A phenylalanine on a β-strand, with two methionines and several charged side chains for neighbours, marks the site considered here on the large ribosomal subunit protein eL31 of Methanosphaerula palustris. The binder is a helical miniprotein of 79 residues. All structures and changes in binding described here are computed estimates, and none has been tested by experiment.

Target sequence: MVEKMNEQIYIIPLRDVKRSPRWKRSNTAMKDIRAFLAKHMKSEDVKLDASINEKVWERGSEKPPRKIRVRAMKFDDGQVQAELAQE

Starting binder: SREEEEFNRLFAEFRRKKRYVAYFGKNRPHLFSPSLRREIEELLKEAEKPPKTLKEVKRLLAKFRKLMRKVIRALRENQ

Modelled complex:
């Protein structure tokens, strides 16, 4: 049996930010990270730690990373909290 | 009121960070140094009574923000 999914590491691809205007791409990346976790962890309540925002925005609004590695934790009330796992 | 809204917002962050630290302190203590484990235990004990004022929640939240950064760093180093 696969282990219970209370805690999981995801590598989230962010190449779909190219669908947005260049100056909005880091905002789109943050939206896409939240949507990815909401879908994969079946939660409407996703809180991203500041470490994720800092990584996505470290090169400004136009140059989010191609992918981001996060650790996400789902709690008993369904809330997901995620932070930057590496890099 | 603005003050009430600020308290509620900060209290929600306080609860989230307290929950996160408590989870890993309980379930993965082996990833933390003895001193970090003690810091976790001491802050959780200090926060047993929920903060009731904006000043109290700001003070505790500042401590939990710092501690959470240490916890996250330890988790990264032991992955």
């Amino acid at each position: 049996m696969v282990e219970k999914m209370n805690e999981q590491i995801y590598i989230i691809p962010l190449r779909d930010v190219k669908r947005s205007p260049r100056w909005k791409r880091s905002n789109t990346a943050m939206k896409d990270i939240r949507a990815f976790l909401a879908k994969h962890m079946k939660s409407e309540d996703v809180k991203l730690d500041a470490s994720i925002n800092e990584k996505v925005w470290e090169r400004g609004s136009e140059k989010p990373p191609r992918k981001i590695r996060v650790r996400a934790m789902k709690f008993d009330d369904g809330q997901v909290q995620a932070e930057l796992a590496q890099e | 009121s603005r003050e009430e809204e600020e308290f509620n917002r900060l209290f929600a962050e306080f609860r989230r960070k307290k929950r996160y630290v408590a989870y890993f302190g309980k379930n993965r203590p082996h990833l933390f140094s003895p001193s970090l484990r003690r810091e976790i235990e001491e802050l959780l004990k200090e926060a047993e009574k929920p903060p009731k004022t904006l000043k109290e929640v700001k003070r505790l939240l500042a401590k939990f923000r710092k501690l959470m950064r240490k916890v996250i760093r330890a988790l990264r180093e032991n992955q």

Each round makes one or more swaps in the parent, the best binder so far.

## Round 1: I72F

Swapping I72F in helix 3 leaves predicted affinity essentially unchanged. Isoleucine rests against target E83, and the larger ring also reaches target D49. Contacts elsewhere are both gained and lost, and the swap is not kept.

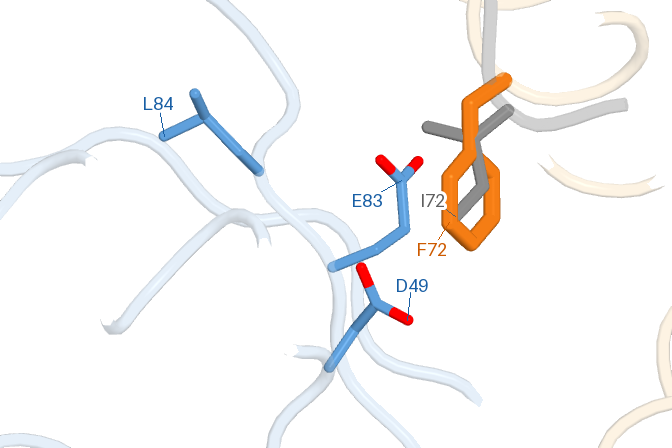
I72F beside target D49, E83 and L84, with the old side chain gray, the new one orange and target residues blue. Here and below, any dashes link polar atoms that lie close in one sampled model; only those that persist from model to model count as bonds in the text.

## Round 2: I72H and Q79W

With I72H and Q79W, the modelled interface is about as good as before. Histidine adds a hydrogen bond to target E83, while the terminal tryptophan lies against target E7 and R71 instead of I9. Binder R76 loses its hydrogen bond to the backbone of target L84, possibly offsetting these gains. The parent stays.

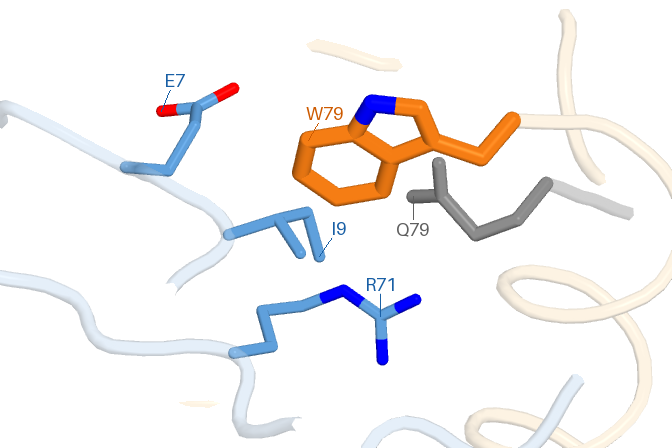
Q79W with target E7, I9 and R71.

## Round 3: R19V and I72F

Predicted affinity increases when R19V accompanies I72F. In helix 1, arginine 19 touches target F75 and bonds to target D77 and Q79; valine gives up those polar links and packs against target M5 and F75. Binder R16 takes over the salt bridge to D77. Since I72F alone is neutral, valine probably drives the gain, though the two may cooperate. Both swaps carry forward.

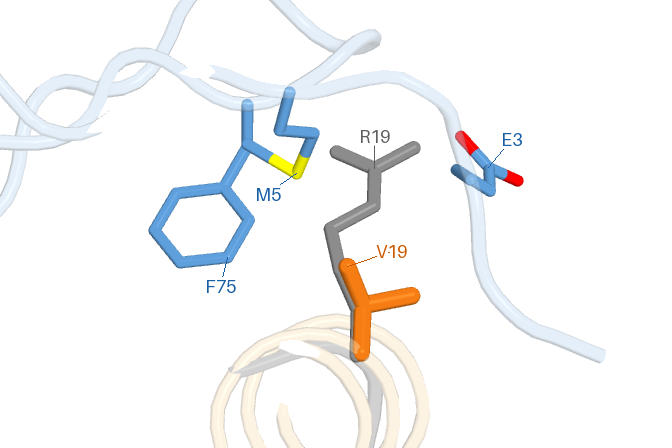
R19V near target E3, M5 and F75, with the old binder laid onto the new pose.

## Round 4: R15K and F24Y

The pair R15K and F24Y makes no appreciable difference to predicted affinity. Lysine 15 loses arginine's salt bridge to target D76. Tyrosine 24 preserves the ring's packing against target E7, R71 and M73, and adds a hydrogen bond to E7. These effects may be small or may cancel, and neither swap is retained.

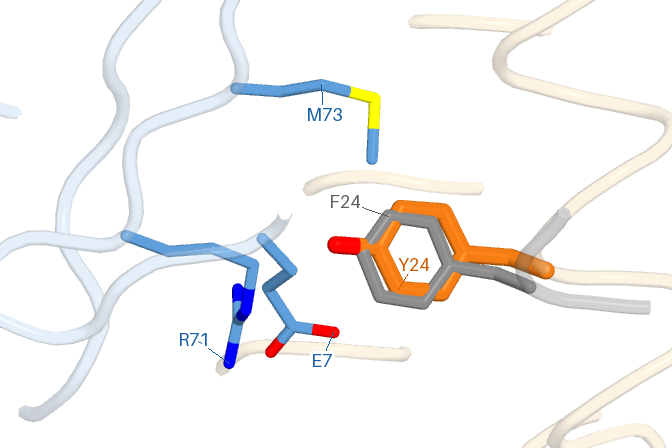
F24Y with target E7, R71 and M73.

## Round 5: Y20G, Y23K and L75D

Under Y20G, Y23K and L75D, the modelled interface deteriorates severely, and the binder can no longer be placed reliably. In the parent, Y20 touches target F75 and hydrogen-bonds to E83, Y23 covers target M5, N6, E7 and M73, and L75 leans on target R71. Removing two rings and a leucine plausibly strips away much of this packing, and glycine may also loosen helix 1. No single swap can be blamed, and all are dropped.

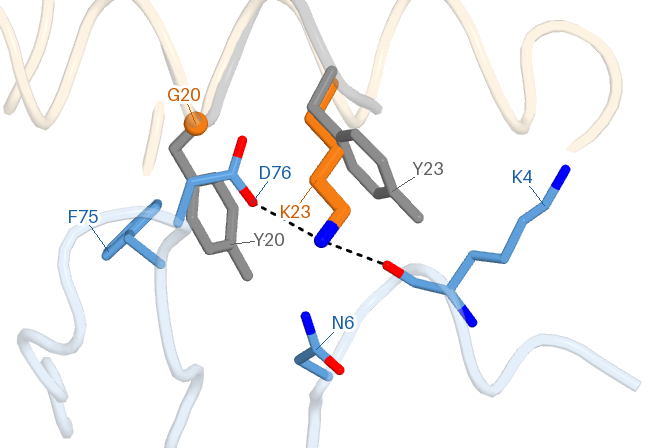
Y23K and Y20G with target K4, N6, F75 and D76, the old binder superimposed on the new pose.

## Round 6: R15K, V19A and Y20M

Combining R15K, V19A and Y20M increases predicted affinity greatly. Methionine 20 surrenders tyrosine's hydrogen bond to target E83 but contacts target M5, M73 and F75 together; a flexible, nonpolar chain seems well suited to that patch. Alanine 19 touches only target E3, and lysine 15 has no stable partner. Binder E13 and K17 gain hydrogen bonds to target Q81. Although the contributions cannot be separated, the trio makes the new parent.

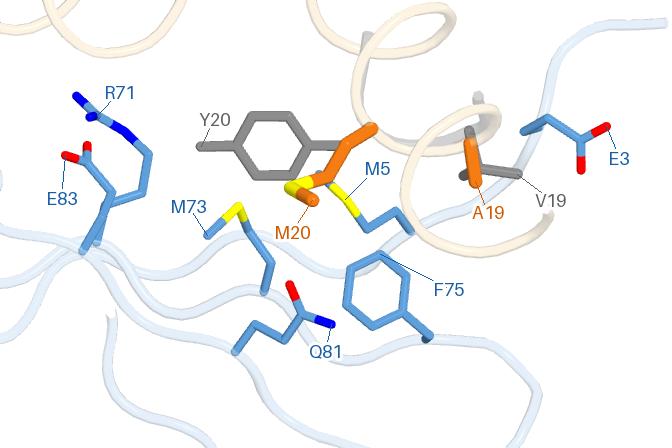
Y20M and V19A among target E3, M5, M73, F75 and E83.

## Round 7: F24S, R28K and L75S

After F24S, R28K and L75S, predicted affinity decreases sharply. Serine 24 loses all of the ring's contacts with target M5, E7, R71 and M73, and serine 75 no longer reaches target R71. Position 28 exchanges a salt bridge to target E7 for a positive charge near R71. The binder shifts, and both lost packing and repulsion may contribute. The parent stands.

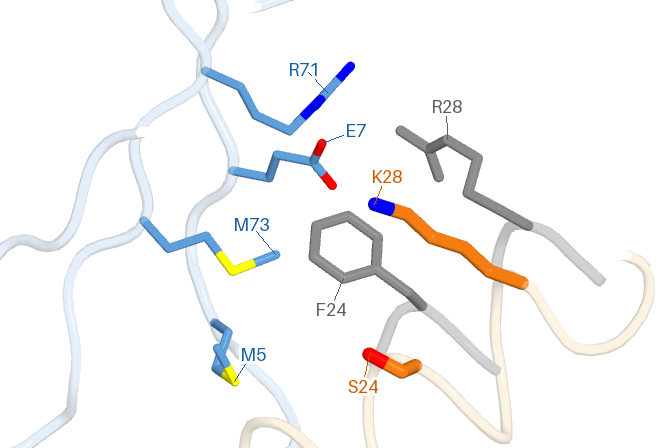
F24S and R28K with target M5, E7, R71 and M73.

## Round 8: A19V

The single swap A19V improves the modelled interface slightly. Where alanine meets only target E3, valine also touches V2, K4, M5 and F75. Its two extra methyl groups appear to fill space between the target's N-terminal segment and the hydrophobic patch. Valine joins the parent.

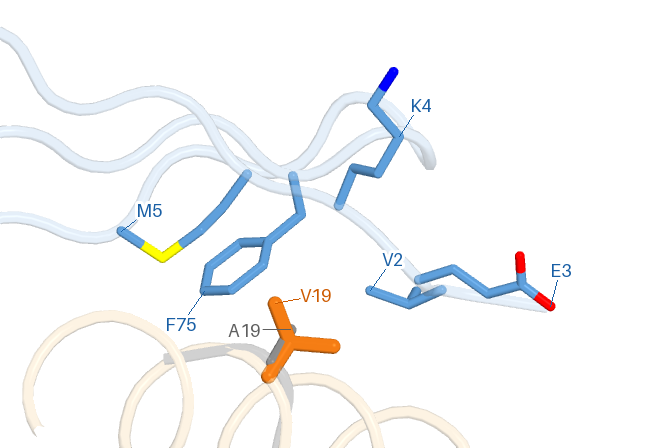
A19V with target V2, E3, K4, M5 and F75.

## Round 9: E13R, M68F and F72M

Together, E13R, M68F and F72M leave predicted affinity about level. Position 13 loses its hydrogen bond to target Q81. In helix 3, phenylalanine 68 gains contact with target E83, while methionine 72 keeps E83 but releases target D49 and M73. The lost contacts seem dispensable or compensated, and the parent is unchanged.

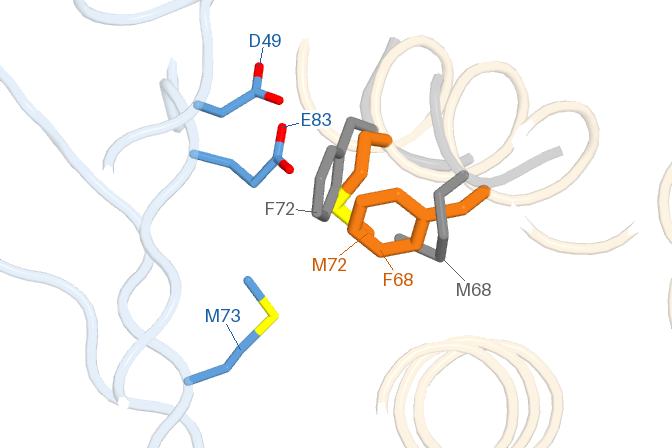
F72M and M68F beside target D49, M73 and E83.

## Round 10: F11Y, S35E and F72M

With F11Y, S35E and F72M, the modelled interface neither improves nor deteriorates appreciably. Tyrosine 11 picks up target M1, and position 35 in helix 2 makes no lasting contact either way. Methionine 72 again touches only target E83, suggesting that a ring is optional there. Nothing carries forward.

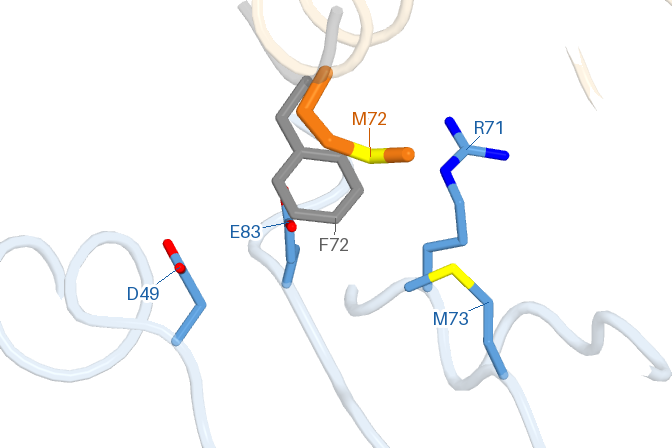
F72M with target D49, R71, M73 and E83.

## Round 11: V19R

V19R on its own causes a large decrease in predicted affinity. Arginine keeps contact with target F75, forms salt bridges to target D76 and D77, and hydrogen-bonds to target Q79. However, valine's packing against target V2 through M5 disappears and the binder moves, with its R16 leaving target V2 and F75. In agreement with round 3, compact packing seems to matter more here than charge pairing. Valine stays.

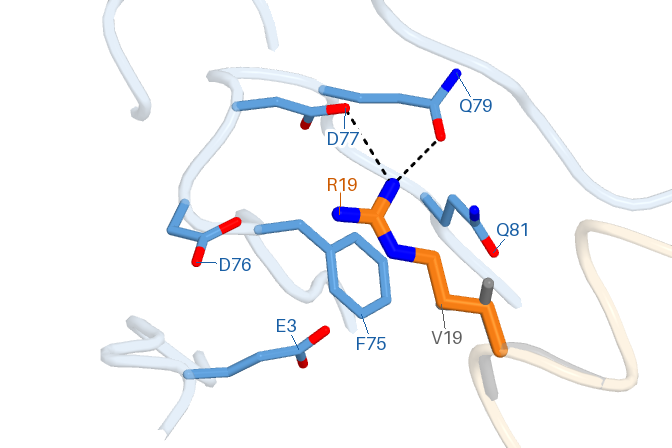
V19R near target E3, F75, D76, D77 and Q79, with the old binder overlaid on the new pose.

## Round 12: R76V

The swap R76V makes the modelled interface deteriorate markedly. From helix 3, arginine pairs with target E83 and E87 and lies along L84 and A85, whereas valine touches only target Q86. This acidic end of the target apparently favors a long, positive side chain, and valine's poor helix propensity may add to the cost. The parent keeps arginine.

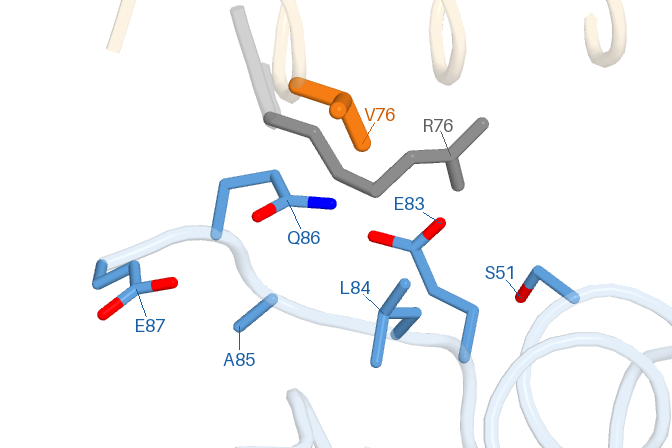
R76V with target E83, L84, A85, Q86 and E87.

## Round 13: K15I, K17Y and R76M

Introducing K15I, K17Y and R76M decreases predicted affinity steeply, leaving no trustworthy binding arrangement. In the parent, K15 touches target M1, K17 bonds to target Q81, and R76 pairs with two target glutamates. Methionine offers length without charge, so round 12 suggests one cause, but the other swaps may share responsibility. All three are discarded.

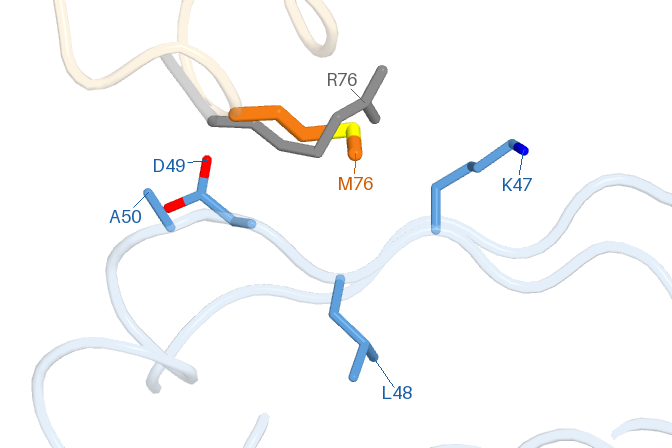
R76M with target K47, L48, D49 and A50, the old binder laid onto the new pose.

## Round 14: E13K, F14Y and F72M

The swaps E13K, F14Y and F72M hold predicted affinity roughly steady. Lysine 13 drops the hydrogen bond to target Q81, position 14 still has no stable target partner, and methionine 72 retains only target E83. Binder K15 gains polar links to target V2 and E3. Binder R76 loses its salt bridge to E83, so that one bridge seems not to be essential. The parent remains.

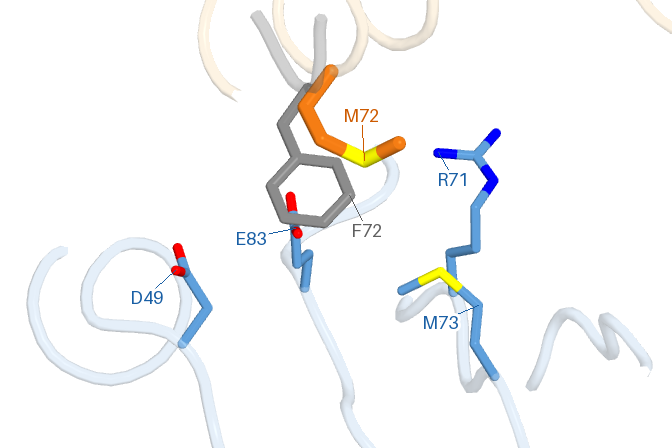
F72M near target D49, R71, M73 and E83.

## What the target wants

The best design comes from round 8. It differs from the start by R15K, R19V, Y20M and I72F, has far higher predicted affinity, and forms a confidently modelled interface.

Final binder: SREEEEFNRLFAEFKRKKVMVAYFGKNRPHLFSPSLRREIEELLKEAEKPPKTLKEVKRLLAKFRKLMRKVFRALRENQ

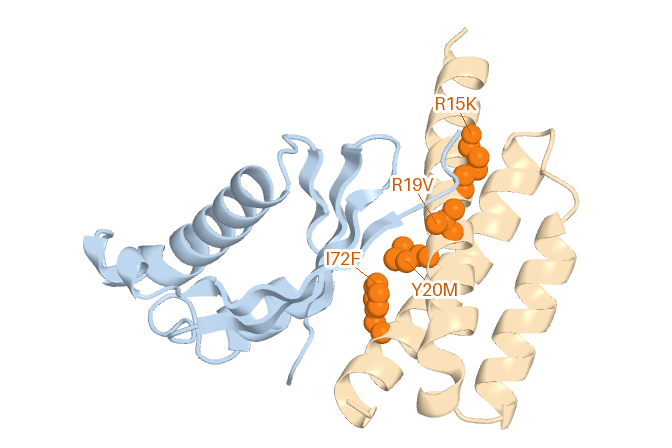
The whole final complex, with the target pale blue, the binder pale orange and side chains that differ from the start as orange spheres.

The predictions favor nonpolar packing from helix 1 over target M5, M73 and F75. At binder position 19, valine is slightly preferred to alanine and strongly to arginine. Methionine at 20, aromatic rings at 23 and 24, arginine at 28 facing target E7, and leucine at 75 against target R71 are also favored, though the evidence comes only from combined swaps. On helix 3, a single swap supports arginine at 76, beside the target's acidic tail.

Binder positions 13 and 72 appear tolerant, and 15 accepts lysine or arginine. The models disfavor a long, charged residue at 19, removal of arginine 76, and wholesale replacement of the packing residues with small or charged ones. Extra hydrogen bonds or salt bridges alone are no guarantee of higher predicted affinity.